The starting design was a 94-residue minibinder that lay against its target, the MmcQ protein from Limosilactobacillus, with two helices and an N-terminal loop. Every structure here was predicted and every outcome inferred from those predictions, with nothing measured.

Target sequence: MDKAAILKLVAEKYNTQPEAVFKKYPDYKVLRHQRNRKWYGLLMDVTGDKLGLADQAEHAVLNVKLDPEQVAILQKAAGFLLAYHMNKQYWLSILIDQVSDQQIESLLDQSYRLTE

Starting binder: SSSLYLGMTEAELRDEAERLRAENREFSREFYDSMSDLSKKARKHPSDDDAAYEILSEAFRLVDVYIQFQSDYEEDLRQIRRRLRRLEEERRRQ

Predicted complex (target, then binder):
């Protein structure tokens, strides 16, 4: 799943209007509930060295909020990282080109439900 | 306390703290530059109500991101520091 597909999914499924925050990072998109304005996701492009990876390539990263037990399990699995910028106990970074579409959709839904 | 940091060695905890500080330093530079740009925009349009609304909206979004990122950074760093202190106390009691 790429960034455009995720933005389309959240617009269609959750009626989310992704919010650009920084002029210098126009590709950072905040995913928040319409009703309560809580964050359930953050979509970013991040270079590998900033993620603790051995490369300088840009990676598409999706942060989601999950139960801490699930975060602890998944952060050790391939395609998942300690959350970039956010609390590492409650948030998880997903390398969206390394995780299945079905799992990304499931984790987005879990994050959305946890934060409503 | 977080189970993540309970399972780390002293070396891993220090490496994670360094990584968090570097991450926060980079974000802080970008936040400061963004707020500085908004301040300049406000000074260029002192009586323009539409510009004032846009500037306020952007400032609120920036502050919202800052609160989220800074609060999370401070909490993670606090947990790492607490764990390091406990490990040092245990070593001194040996």
């Amino acid at each position: 799943m790429d960034k455009a597909a995720i933005l389309k999914l959240v617009a269609e499924k959750y009626n989310t209007q992704p919010e650009a925050v920084f002029k210098k990072y126009p590709d950072y998109k905040v995913l928040r509930h319409q009703r309560n304005r809580k964050w359930y996701g953050l979509l970013m492009d991040v270079t590998g060295d900033k993620l603790g990876l051995a490369d300088q390539a840009e990676h598409a990263v999706l942060n989601v909020k999950l139960d801490p037990e699930q975060v602890a399990i998944l952060q050790k699995a391939a395609g998942f990282l300690l959350a970039y910028h956010m609390n590492k106990q409650y948030w998880l970074s997903i390398l969206i080109d390394q995780v299945s579409d079905q799992q990304i959709e499931s984790l987005l839904d879990q994050s959305y439900r946890l934060t409503e | 306390s977080s189970s993540l940091y309970l399972g780390m060695t002293e070396a891993e905890l220090r490496d994670e703290a360094e990584r968090l500080r570097a991450e926060n330093r980079e974000f802080s530079r970008e936040f400061y530059d963004s707020m500085s740009d908004l301040s300049k925009k406000a000074r260029k349009h002192p009586s323009d109500d539409d510009a004032a609304y846009e500037i306020l909206s952007e400032a609120f979004r920036l502050v919202d991101v800052y609160i989220q990122f800074q609060s999370d950074y401070e909490e993670d760093l606090r947990q790492i520091r607490r764990r390091l202190r406990r490990l040092e106390e245990e070593r001194r009691r040996q």

The binder's first helix set F27 against target F22 and ran acidic side chains past a series of target lysines. On the second helix, V65 and F69 met a hydrophobic patch around target W39, while D72 and D76 hydrogen-bonded to the target loop carrying N87 and K88. From the binder's own loop, L4 reached target L82. Each trial was built on the best design so far, the reference, and judged against it.

In the first trial, incorporating D64N was predicted to reduce affinity. The aspartate, on the second helix, had formed a salt bridge with target R32 and a hydrogen bond to target W39, whereas the asparagine found no stable partner. The two side chains are nearly the same size, so the missing negative charge was the likely cause.

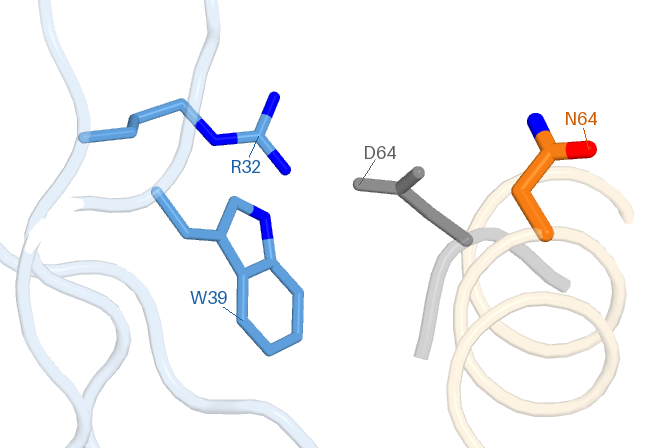
D64N beside target R32 and W39, with the old side chain in gray, the new one in orange and target residues in blue. In every panel, a dashed line is a polar contact in that particular model; only those that persist from model to model count as bonds in the text.

Introducing D33P/R61W lowered predicted binding sharply, and the binder could no longer be placed reliably. D33, on the first helix, had paired with target K24, and R61, on the second, had only grazed target E19 and A20. Proline tends to break a helix and tryptophan needs room, so either swap could have been responsible.

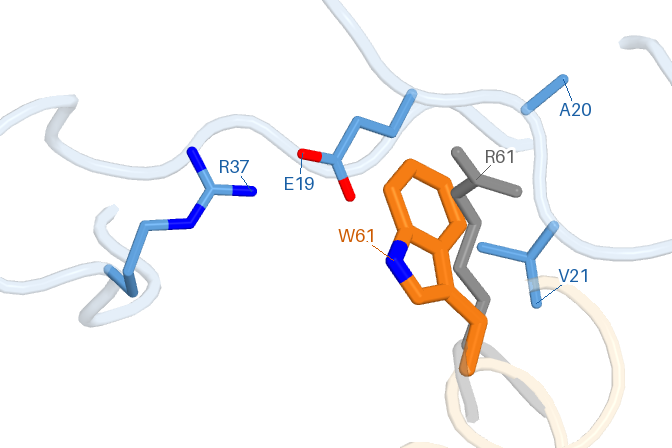
R61W near target E19, A20, V21 and R37, with the variant laid onto the earlier design's pose.

The model indicated that E16L strengthened the interface. The glutamate, on the first helix, had hardly reached target L82 and K88, but the leucine settled against L82, a hydrophobic neighbor that probably suited it better than it did a carboxylate. Binder R19 also gained a hydrogen bond to the backbone of target L51. This design became the reference.

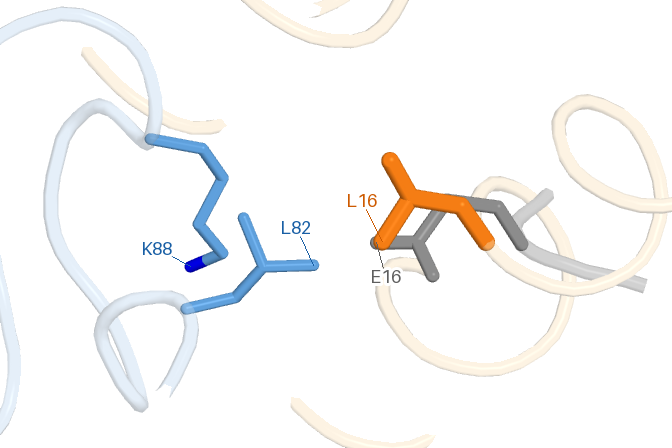
E16L with target L82 and K88.

Incorporating E23R/F69W was predicted to cut affinity severely, leaving no trustworthy pose. Binder E23 had lain against target Y84 and H85, bonding to the H85 backbone and pairing with target K88. Binder F69 had nestled among target W39, L42, H85 and M86. Reversing a charge beside a lysine and enlarging a well-enclosed ring were both plausible causes, and the trial could not separate them.

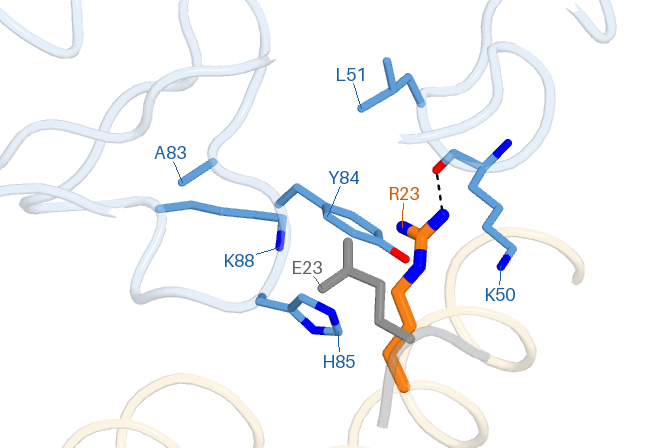
E23R among target K50, L51, A83, Y84, H85 and K88.

Introducing S2T/E58D left predicted binding essentially intact. In the binder's loop, T2 made a backbone hydrogen bond to target Q89, which the serine had only brushed. On the second helix, the shorter D58 gave up a faint contact with target K23. Both swaps were conservative and peripheral, and neither was kept.

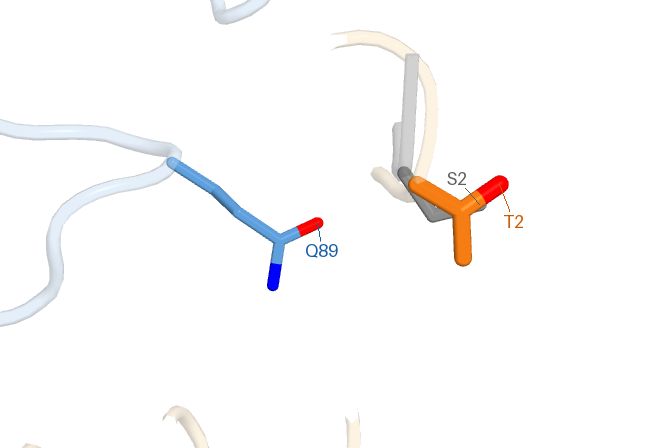
S2T next to target Q89.

According to the model, Y5F left the interface about as strong as before. The tyrosine, in the binder's loop, had rested on target Q89, while the phenylalanine only skimmed K88 and Q89. The hydroxyl apparently contributed little, and the reference stayed as it was.

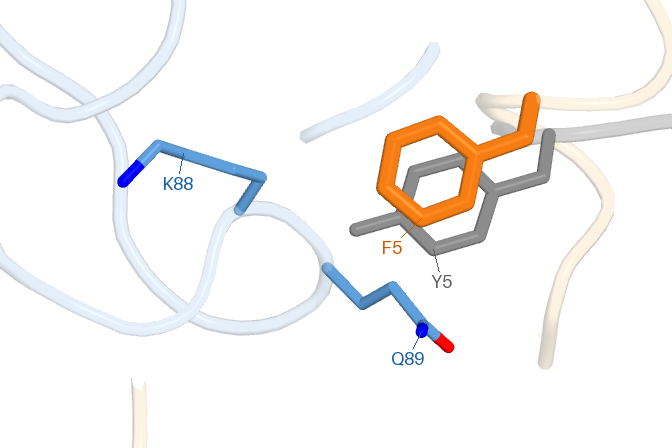
Y5F near target K88 and Q89.

Incorporating L4V was predicted to boost affinity. The leucine had touched target Q75, L82 and K88, whereas the valine kept L82 and turned to target A72. The smaller side chain may have let the loop sit more comfortably, though there were changes elsewhere too: binder E23 gained a further hydrogen bond to target H85 and lost its salt bridge to K88. The reference now carried L4V/E16L.

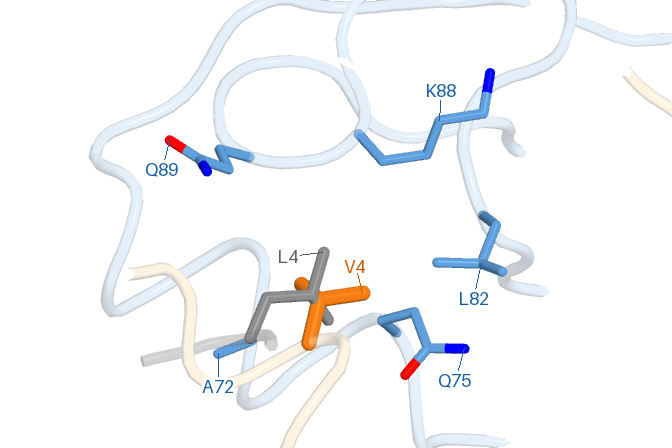
L4V with target A72, Q75, L82, K88 and Q89.

Introducing R61Q/F69Y lowered predicted binding by a wide margin. Binder position 61 was only loosely engaged before and after. The visible change was at 69, where phenylalanine had contacted target W39, L42 and H85 and tyrosine held only H85. A hydroxyl may be hard to accommodate in that hydrophobic patch, although a contribution from R61Q could not be excluded.

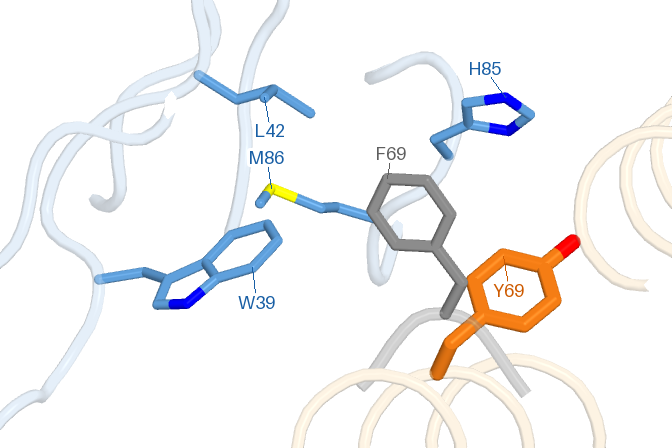
F69Y with target W39, L42, H85 and M86.

In the model, F69I/D76S weakened the interface. The isoleucine still met target W39 and H85 but no longer reached L42. Farther along the second helix, D76 had hydrogen-bonded to target N87 and the K88 backbone and formed a salt bridge with K88, and the serine kept only glancing contact. Both sites lost something, so the cost could not be assigned to either alone.

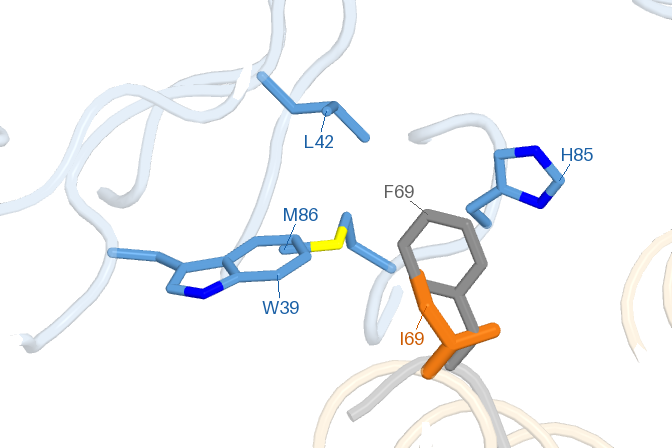
F69I with target W39, L42, H85 and M86.

Incorporating F69S/E75T was also predicted to reduce affinity. Binder position 75 stayed at the fringe of target N87 with either side chain, while the small, polar S69 lost all steady contact with the target. Binder D64 also let go of target R32. Removal of the ring seemed the likelier cause, though it was not tested alone.

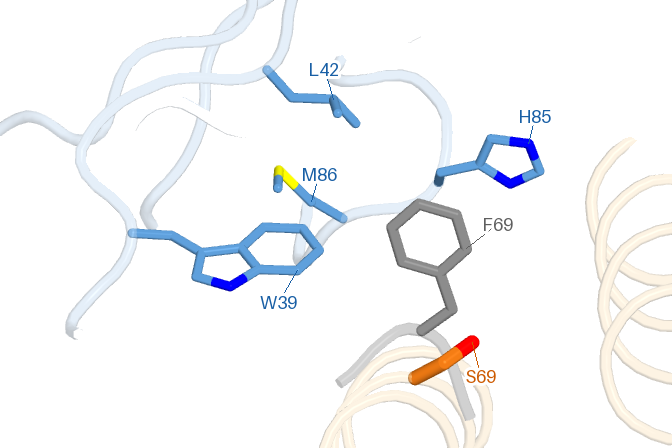
F69S with target W39, L42, H85 and M86.

Introducing Y5R lowered predicted binding steeply. This was hard to explain locally, since the tyrosine had only grazed target K88 and the arginine had no lasting partner. Elsewhere, binder E23 lost its hydrogen bonds to target H85. Repulsion between the new positive charge and K88 was one possibility.

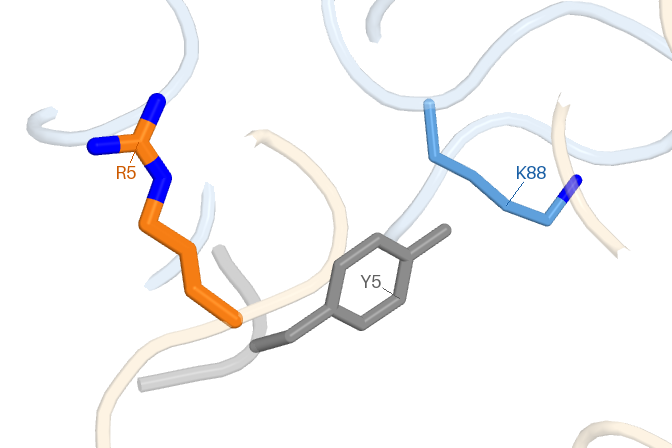
Y5R near target K88.

The model suggested that Y5I left the interface roughly as strong as in the reference, and the swap was not kept. The isoleucine made no steady target contact either, and the same bonds between binder E23 and target H85 disappeared. Their loss alone was therefore unlikely to explain the arginine result. Position 5 seemed to tolerate uncharged, hydrophobic side chains without needing a ring.

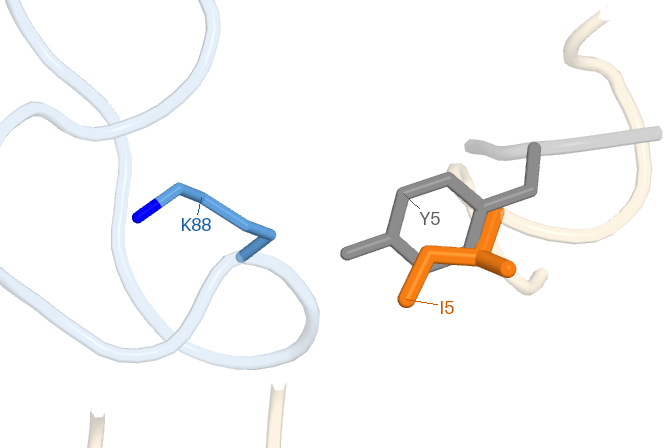
Y5I near target K88.

Incorporating D76T was predicted to reduce affinity. The threonine still touched target K88 but gave up the aspartate's salt bridge and its hydrogen bonds to N87 and the K88 backbone. On the same helix, binder D64 lost its hold on target R32. As a lone swap, this supported a need for the carboxylate at 76, consistent with the earlier serine variant.

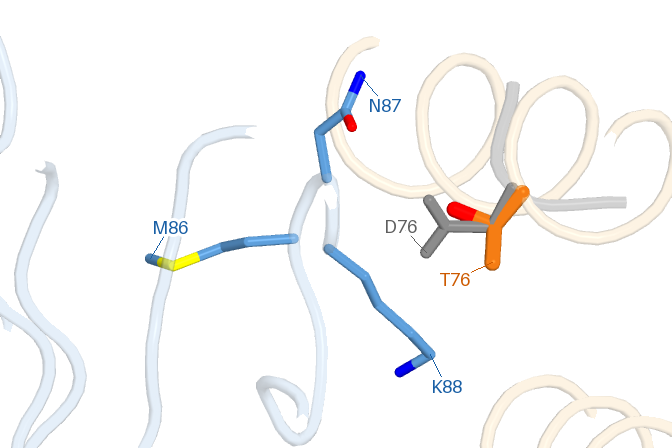
D76T with target M86, N87 and K88.

Introducing S2H left predicted binding much the same. Where the serine had skirted target Q89, the histidine leaned on target E69. A new contact so near the binder's probably mobile N-terminus seemed to be worth little, and the reference was unchanged.

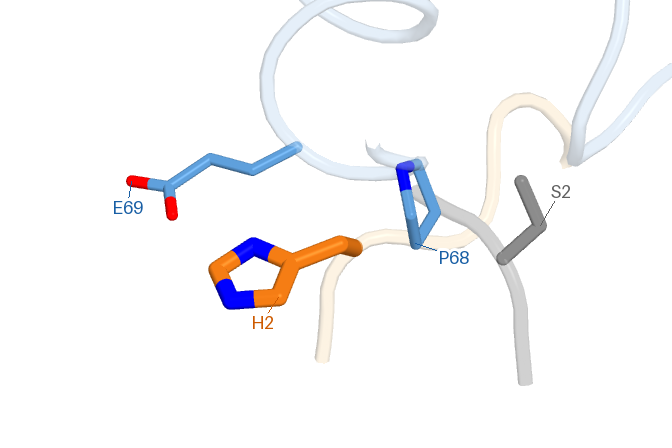
S2H near target P68 and E69, with the old binder laid onto the new pose.

By the model's account, E26Q left the interface intact. On the first helix, the salt bridge to target K50 became a hydrogen bond to the same lysine, so a neutral polar partner apparently sufficed. Binder D64 lost its hydrogen bond to target W39, evidently at little cost. The swap was not carried forward.

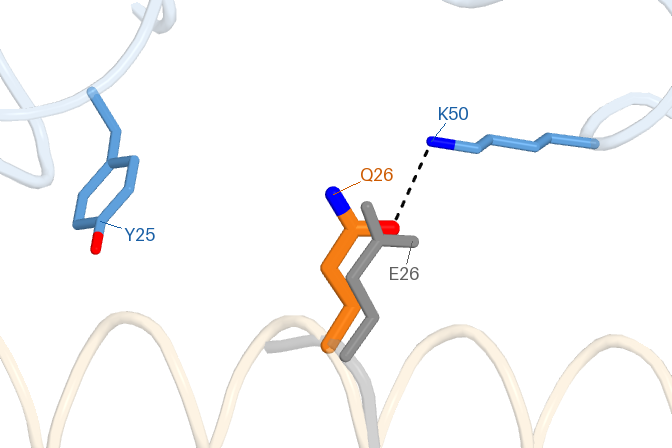
E26Q with target Y25 and K50.

Incorporating E23D/F27L was predicted to boost affinity, and both swaps were kept. The shorter D23 released target H85 and hydrogen-bonded to Y84, while L27 retained target F22 and added Y25 and H85. Farther along the first helix, binder E30 came against target F22 and K24, and binder D37 paired with target K23, although L16 left target L82. The smaller side chains may have let the helix reseat, but neither could be credited alone.

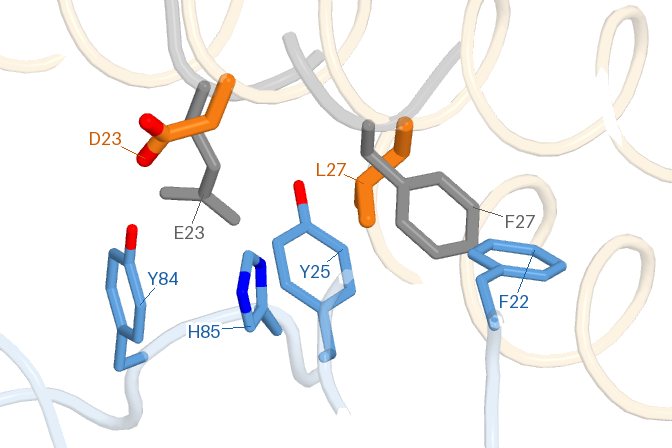
E23D/F27L with target F22, Y25, Y84 and H85.

That design, carrying L4V/E16L/E23D/F27L, was the best of the run. It was predicted to bind far better than the start, and its interface was modelled with confidence.

Final binder: SSSVYLGMTEAELRDLAERLRADNRELSREFYDSMSDLSKKARKHPSDDDAAYEILSEAFRLVDVYIQFQSDYEEDLRQIRRRLRRLEEERRRQ

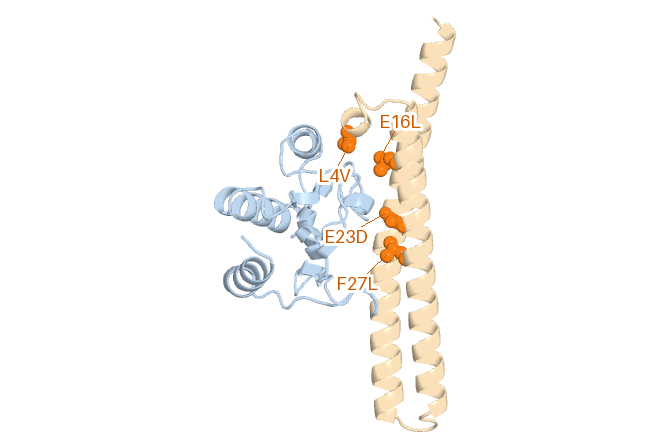
The whole final complex, with the target in pale blue, the binder in pale orange and the side chains that differ from the start as orange spheres.

Taken together, the predictions favored a hydrophobic center ringed by acidic side chains. Binder F69 ended up among target V21, F22, W39, L42 and H85, with binder L27, F31, L62, V65 and Y66 also gathered around F22. Every variant that replaced F69 fared worse, though each carried a second swap. The clearest polar preferences were for aspartate at binder 64, facing target R32, and at 76, facing N87 and K88. Binder 26 accepted either an acid or an amide opposite target K50.

The predictions also favored valine at binder 4 beside target L82, leucine at 16 despite the later loss of its contact, and aspartate at 23 together with leucine at 27. Binder position 2 was permissive, as was 5 among the uncharged residues tried. The things to avoid were neutralizing D64 or D76 and placing arginine at 5 near target K88. On the less direct evidence of paired swaps, so were replacing F69, reversing the charge at 23, and putting proline at 33 together with tryptophan at 61.